# Fitting a minibinder to a YecA family protein

The surface covered here belongs to a YecA family protein from Cellvibrionales, possibly just one domain of it. It is mostly helical, with hydrophobic side chains among acidic ones and a tyrosine-bearing loop at one side. The starting binder, 63 residues long, lays three helices against it.

Target: MDYDEISHAFIKANLVGSPAELHGFLAGSASSGKLLSADSLIETVAKFLEVSSERVEDLGTMLIELYQFSVNQINNNDYEFSPILPDGEFILSERLASMGEWCQGFLYGLGSSELFSNLEIQKNISEALDDLASISNVQVSDDQYEGDETDNEANYIEIVEYIKIAVLTIFTELKAKNDESQQIIH

Starting binder: MRPKTLRDYVLEAFEISPSLREAFDRARAEYPGPPLPPLEEMTDEELIAFLRARIREILERLR

Every structure and change in binding below is computed, not measured. Mutations are always in the binder, and each candidate is made from and compared with the working design, the best so far.

## The target's loop and acidic edge

Binder Lys4 hydrogen-bonds to the backbone of target Asn77, and binder Ile16 rests on target Tyr79. If we make K4R+I16T, do we lose predicted affinity?

Yes, it falls. The candidate cannot be placed reliably, so its contacts are unknown. The smaller, more polar threonine may cover Tyr79 less well, but either mutation could be responsible.

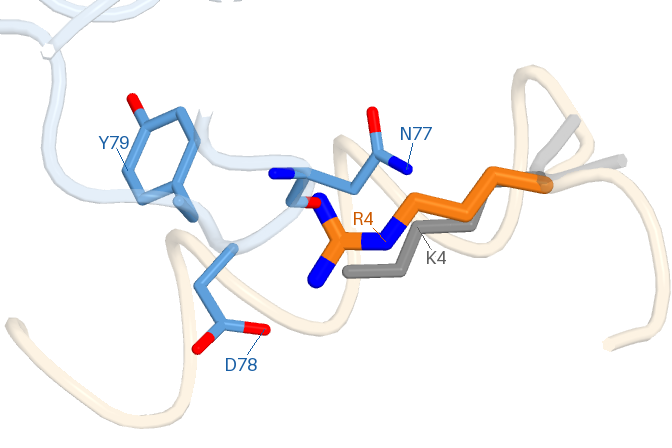
K4R, laid onto the earlier design's pose, by target Asn77, Asp78 and Tyr79, with the old side chain gray, the new one orange and target residues blue. Here and below, any dashes link polar atoms that lie close in one sampled model; a bond that most other predictions lack is treated as absent in the text.

Arg54, in the binder's third helix, lies against target Glu158 and forms a salt bridge with it. True or false: R54L changes predicted binding very little.

False; modelled binding deteriorates. No trustworthy pose emerges, but leucine cannot pair with a carboxylate, so the lost salt bridge is a likely cause.

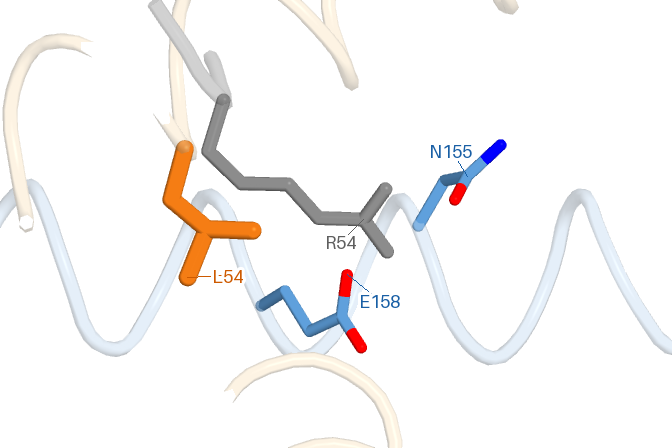
R54L near target Asn155 and Glu158.

## The binder's second helix and its neighbours

Binder Tyr9 contacts target Leu168 and hydrogen-bonds to Thr172, while binder Leu20 lies on target Glu158 and Glu161. How does Y9F+L20E affect the computed favourability of binding?

It is essentially unaffected, and the starting design stays. The pose shifts: Phe9 meets target Asp78, Tyr79 and Leu168, while Glu20 reaches target Ile157, close to the like charge of Glu161. New packing may offset the lost hydrogen bond and the repulsion.

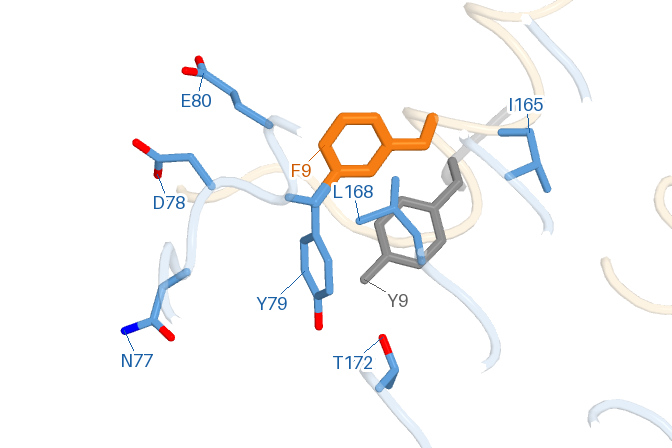
Y9F among target Asp78, Tyr79, Leu168 and Thr172.

Binder Leu20 thus still touches target Glu158 and Glu161. How would you describe the impact of L20F on predicted binding?

Strongly positive, and this becomes the working design. Phe20 keeps those neighbours and adds target Tyr162 and Ile165. The larger ring probably spans the glutamates' carbon stems and reaches hydrophobic surface that leucine misses.

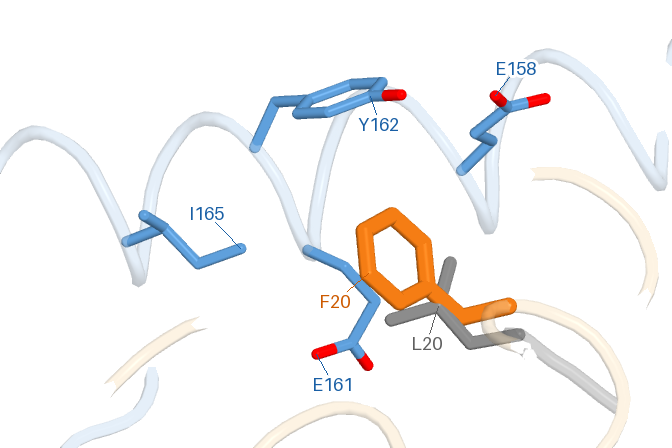
L20F with target Glu158, Glu161, Tyr162 and Ile165.

Binder Phe20 now covers that patch, and Ile55, in the third helix, sits among target Asp131, Ile135, Ile159 and Tyr162. If we make F20L+I55A, do we lose predicted affinity?

Yes, a great deal, and the pose becomes uncertain. F20L undoes the previous gain, and alanine probably leaves a gap where Ile55 sat, though its share cannot be separated.

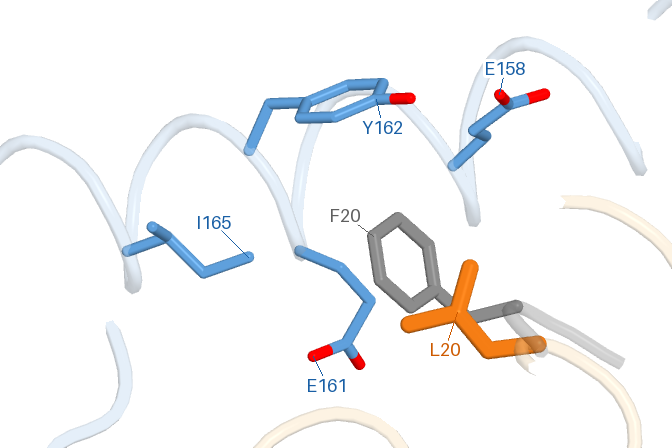
F20L, laid onto the earlier design's pose, by target Glu158, Glu161, Tyr162 and Ile165.

## Along the binder's third helix

Binder Leu59 nestles against target Ser134, Ile135 and Val138, and terminal Arg63 makes a backbone hydrogen bond to target Gln144. True or false: L59R+R63H changes predicted binding very little.

False; modelled binding deteriorates sharply, with no dependable pose. Putting arginine's charge on a largely nonpolar patch is a plausible cause, although R63H may contribute.

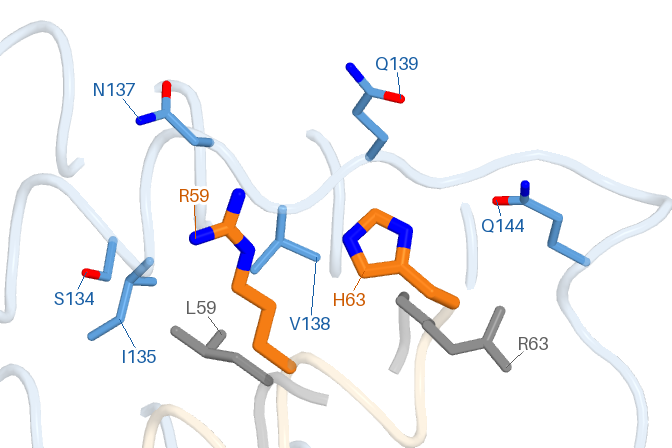
L59R+R63H near target Ser134, Ile135, Val138 and Gln144.

Binder Ile16 rests on target Tyr79, while binder Ile48 only grazes target Asn124 and Glu127. How does I16V+I48Q affect the computed favourability of binding?

It goes up, and both mutations are carried forward. Val16 retains Tyr79, and Gln48 brushes its old neighbours plus target Ala128 and Tyr162. An amide may suit this polar rim better, but these faint contacts do not settle which mutation helps.

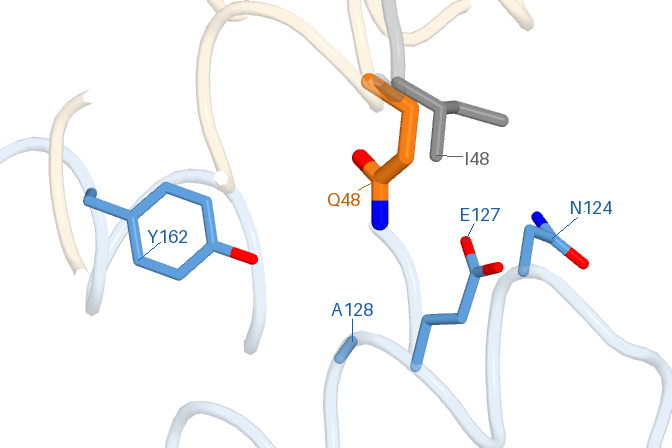
I48Q beside target Asn124, Glu127, Ala128 and Tyr162.

## Around target Tyr79, Tyr162 and Ile165

In this working design, binder Phe20 contacts target Glu158, Glu161 and Ile165. How would you describe the impact of F20L alone on predicted binding?

Strongly negative. Leu20 keeps the glutamates but loses Ile165. A new hydrogen bond from binder Arg61 to target Asn155 does not make up the difference, suggesting that the ring's reach matters more.

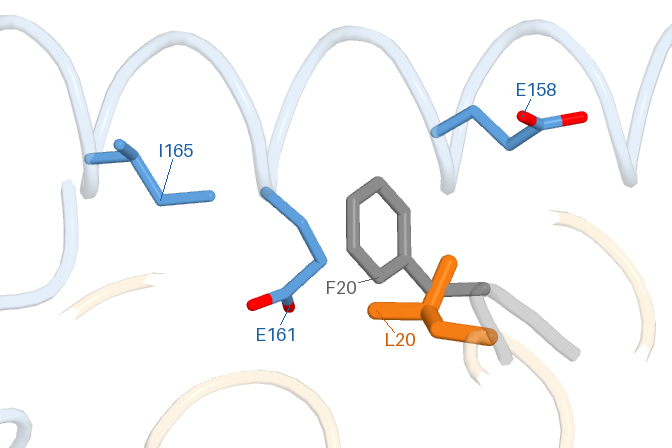
F20L with target Glu158, Glu161 and Ile165.

Binder Val16 touches target Tyr79, whereas binder Arg56 has no lasting target contact. If we make V16M+R56A, do we lose predicted affinity?

No, it is kept, without a gain to displace the working design. Met16 still meets Tyr79, and Ala56 stays clear of the target. Position 16 seems to accept nonpolar side chains of different lengths.

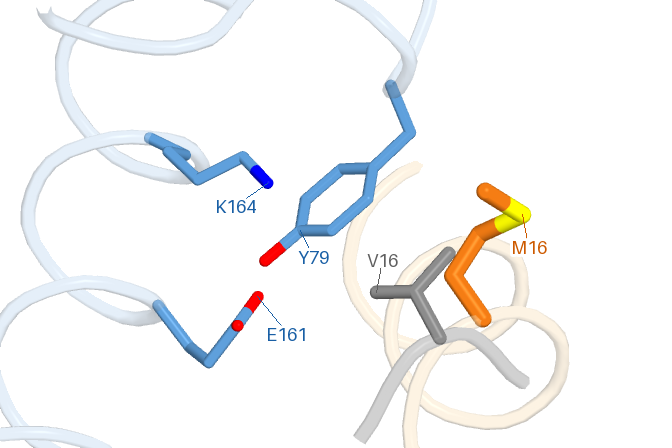
V16M near target Tyr79, Glu161 and Lys164.

Leu6, in the binder's first helix, skims target Ile165 and Thr169, and binder Leu51 leans on target Tyr162. True or false: L6Q+L51M changes predicted binding very little.

False; modelled binding improves, and both mutations join the working design. Gln6 remains peripheral, while Met51 reaches Ile165 as well as Tyr162. Binder Tyr9 also gains a hydrogen bond to the backbone of target Asn77. Flexible methionine may fill the space better, though neither mutation is tested alone.

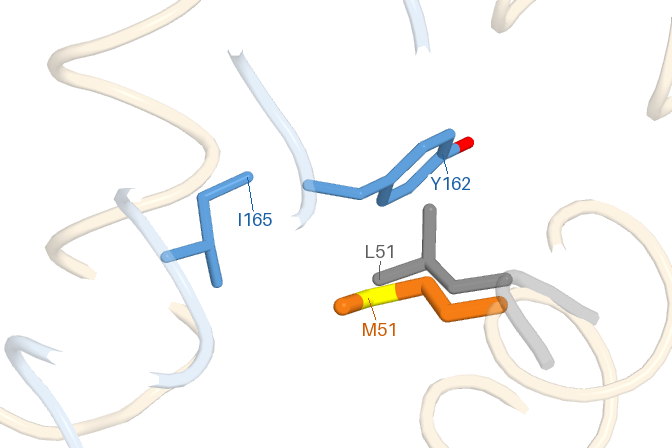
L51M against target Tyr162 and Ile165.

## The patch by target Leu96 and Val138

Phe24, in the binder's second helix, has only glancing contact with target Tyr162, and binder Leu62 sits against target Leu96 and Asn155. How does F24Y+L62Y affect the computed favourability of binding?

It hardly moves, so the working design stays. Tyr24 makes no consistent contact. Tyr62 adds target Val138 and hydrogen-bonds to Asn152 and Asn155, but binder Tyr9 and Ala13 lose target Ile165. Gains at one end may cancel losses at the other.

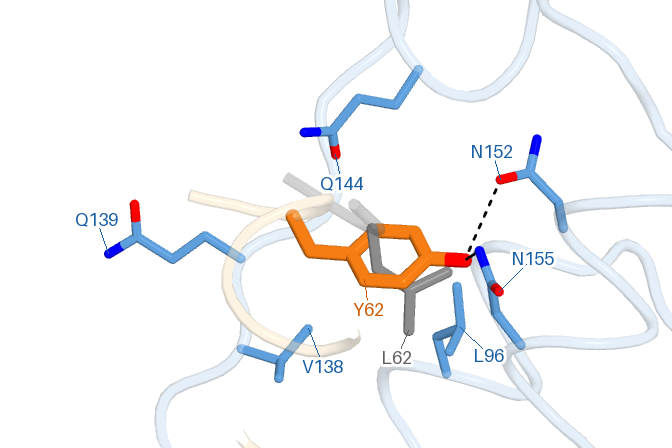
L62Y among target Leu96, Val138, Asn152 and Asn155.

Binder Phe24 still grazes target Tyr162, and binder Leu59 fits against target Ser134, Ile135 and Val138. How would you describe the impact of F24A+L59F on predicted binding?

Strongly negative. Phe59 adds target Ile159 and Ala24 sits away from the target, while binder Phe20 and Arg54 lose target Tyr162. The ring at 59 may be too bulky, or removing Phe24 may deprive the binder of internal support.

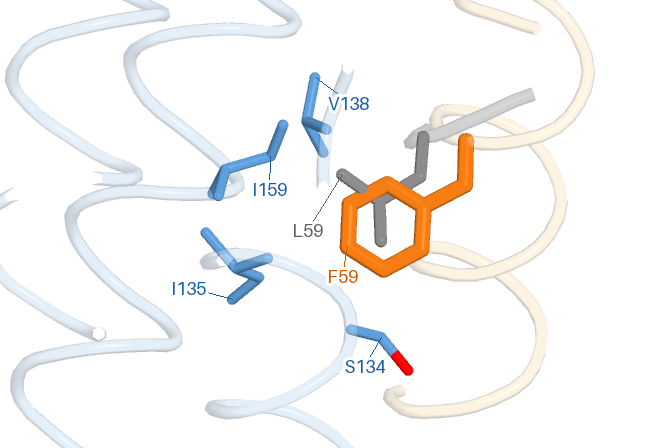
L59F against target Ser134, Ile135, Val138 and Ile159.

Binder Ala23, in the second helix, touches target Glu158, and binder Leu62 contacts target Leu96 and Asn155. If we make A23P+L62Q, do we lose predicted affinity?

Yes, it falls. Pro23 keeps Glu158, and Gln62 keeps Leu96 while trading Asn155 for target Val138. Proline may strain the helix, or glutamine may be too polar for these hydrophobic neighbours.

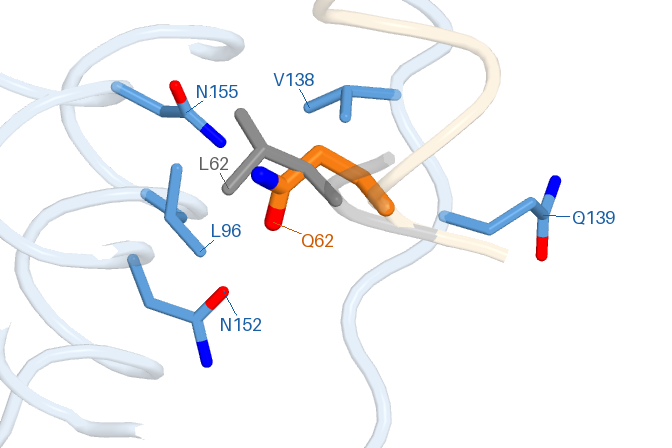
L62Q near target Leu96, Val138 and Asn155.

## Across the target helix bearing Glu158

Binder Tyr9 lies among target Tyr79, Ile165, Leu168 and Thr169, hydrogen-bonding to Thr172 and the Asn77 backbone. Binder Arg54 pairs with target Glu158 and touches Tyr162. True or false: Y9E+R54Y changes predicted binding very little.

False; modelled binding deteriorates greatly. The pose shifts, Glu9 retains only Leu168, and binder Glu12 and Ala13 leave Tyr79. Tyr54 hydrogen-bonds to Glu158 but offers no charge. Losing the ring at 9 and losing the salt bridge probably both hurt.

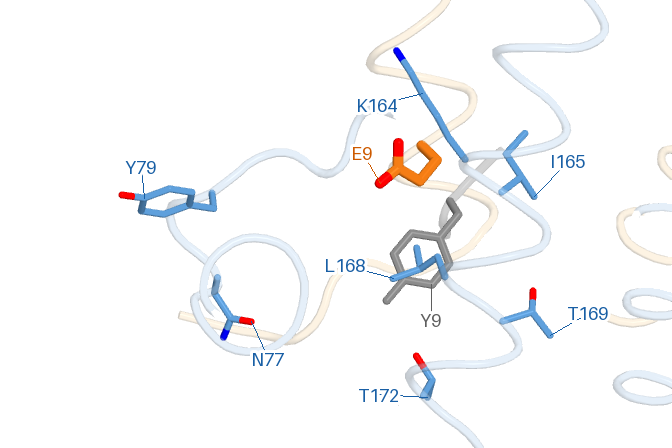
Y9E among target Asn77, Tyr79, Ile165, Leu168 and Thr172.

Binder Val16 rests on target Tyr79, and binder Phe20 spans target Glu158, Glu161, Tyr162 and Ile165. How does V16M+F20T affect the computed favourability of binding?

It goes down steeply, and no reliable pose is found. Since Met16 was tolerated in an earlier pair, suspicion falls on Thr20, which is probably too short to cover the patch.

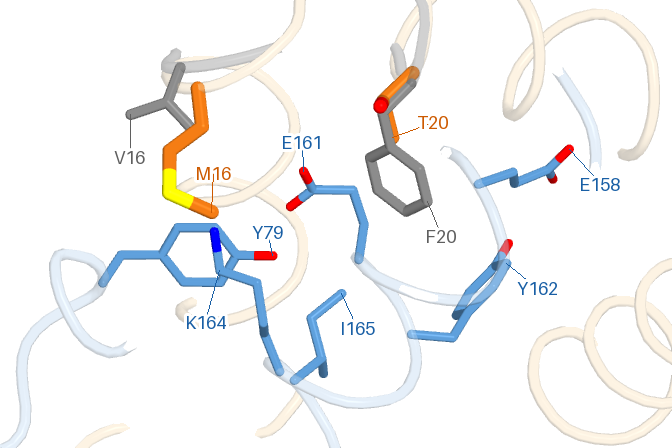
V16M+F20T, laid onto the earlier design's pose, near target Tyr79, Glu158, Glu161, Tyr162 and Ile165.

Binder Phe20 now shares target Tyr162 and Ile165 with binder Met51. How would you describe the impact of F20L on predicted binding in this setting?

Negative. Leu20 holds only target Glu158 and Glu161, and binder Ala23 loses Glu158. The predicted penalty is smaller than before, perhaps because Met51 covers some of the same surface.

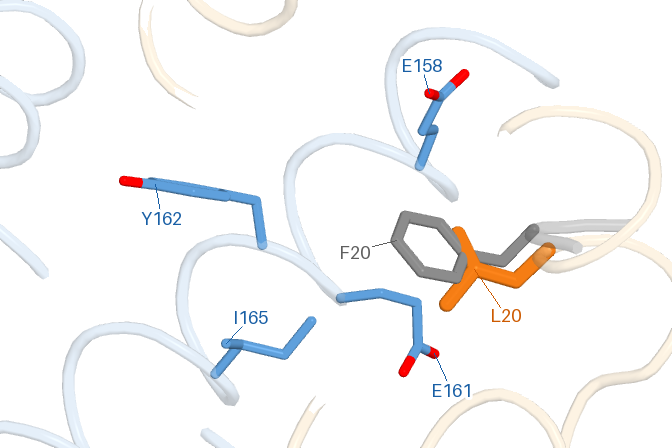
F20L beside target Glu158, Glu161, Tyr162 and Ile165.

Binder Gln48 here hydrogen-bonds to target Glu127 and the Asn124 backbone, and binder Ile58 contacts target Asn155, Glu158, Ile159 and Tyr162. If we make Q48N+I58V, do we lose predicted affinity?

No, it is about the same, and the working design stays. Asn48 keeps the bond to Glu127, and Val58 keeps Asn155 and Ile159. A new hydrogen bond from binder Arg26 to Asn155 may help offset the shorter side chains.

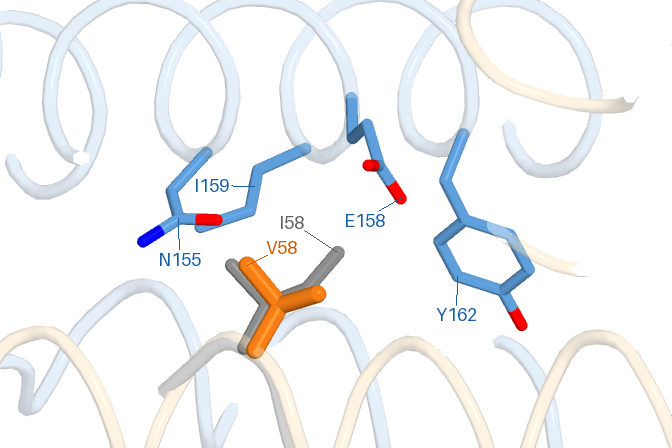
I58V with target Asn155, Glu158, Ile159 and Tyr162.

## What the target wants from a binder

The best design carries L6Q+I16V+L20F+I48Q+L51M. Its interface is modelled with confidence, and it is predicted to bind far better than the start.

Final binder: MRPKTQRDYVLEAFEVSPSFREAFDRARAEYPGPPLPPLEEMTDEELQAFMRARIREILERLR

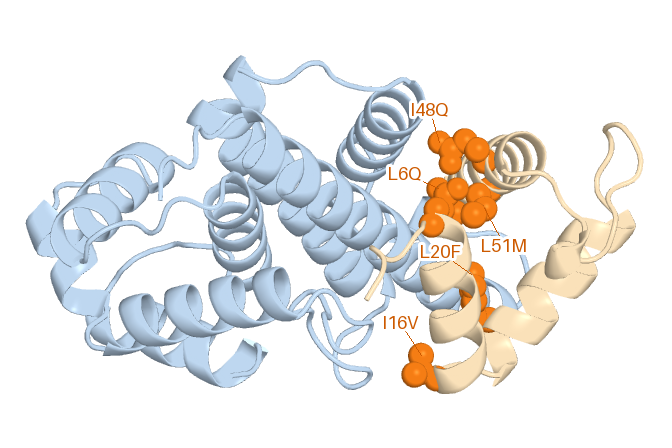
The final complex, with the target pale blue, the binder pale orange and side chains that differ from the start as orange spheres.

The predictions most clearly favor phenylalanine at binder position 20, reaching past target Glu158 and Glu161 to Tyr162 and Ile165. They also favor arginine at 54 to pair with Glu158. Binder Arg52 forms salt bridges with target Glu127 and Asp131, though it is never varied.

The remaining evidence comes from paired mutations and is less certain. It favors an aromatic residue at binder position 9 near target Leu168, a nonpolar one at 16 on target Tyr79, methionine at 51 and an amide at 48 by target Glu127. Along the third helix, it favors aliphatic side chains at 55, 58 and 59, and leucine or tyrosine at 62.

The predictions argue against shrinking position 20 or removing the charge at 54. More tentatively, they disfavor glutamate at 9, alanine at 55, arginine or phenylalanine at 59, and proline within the second helix.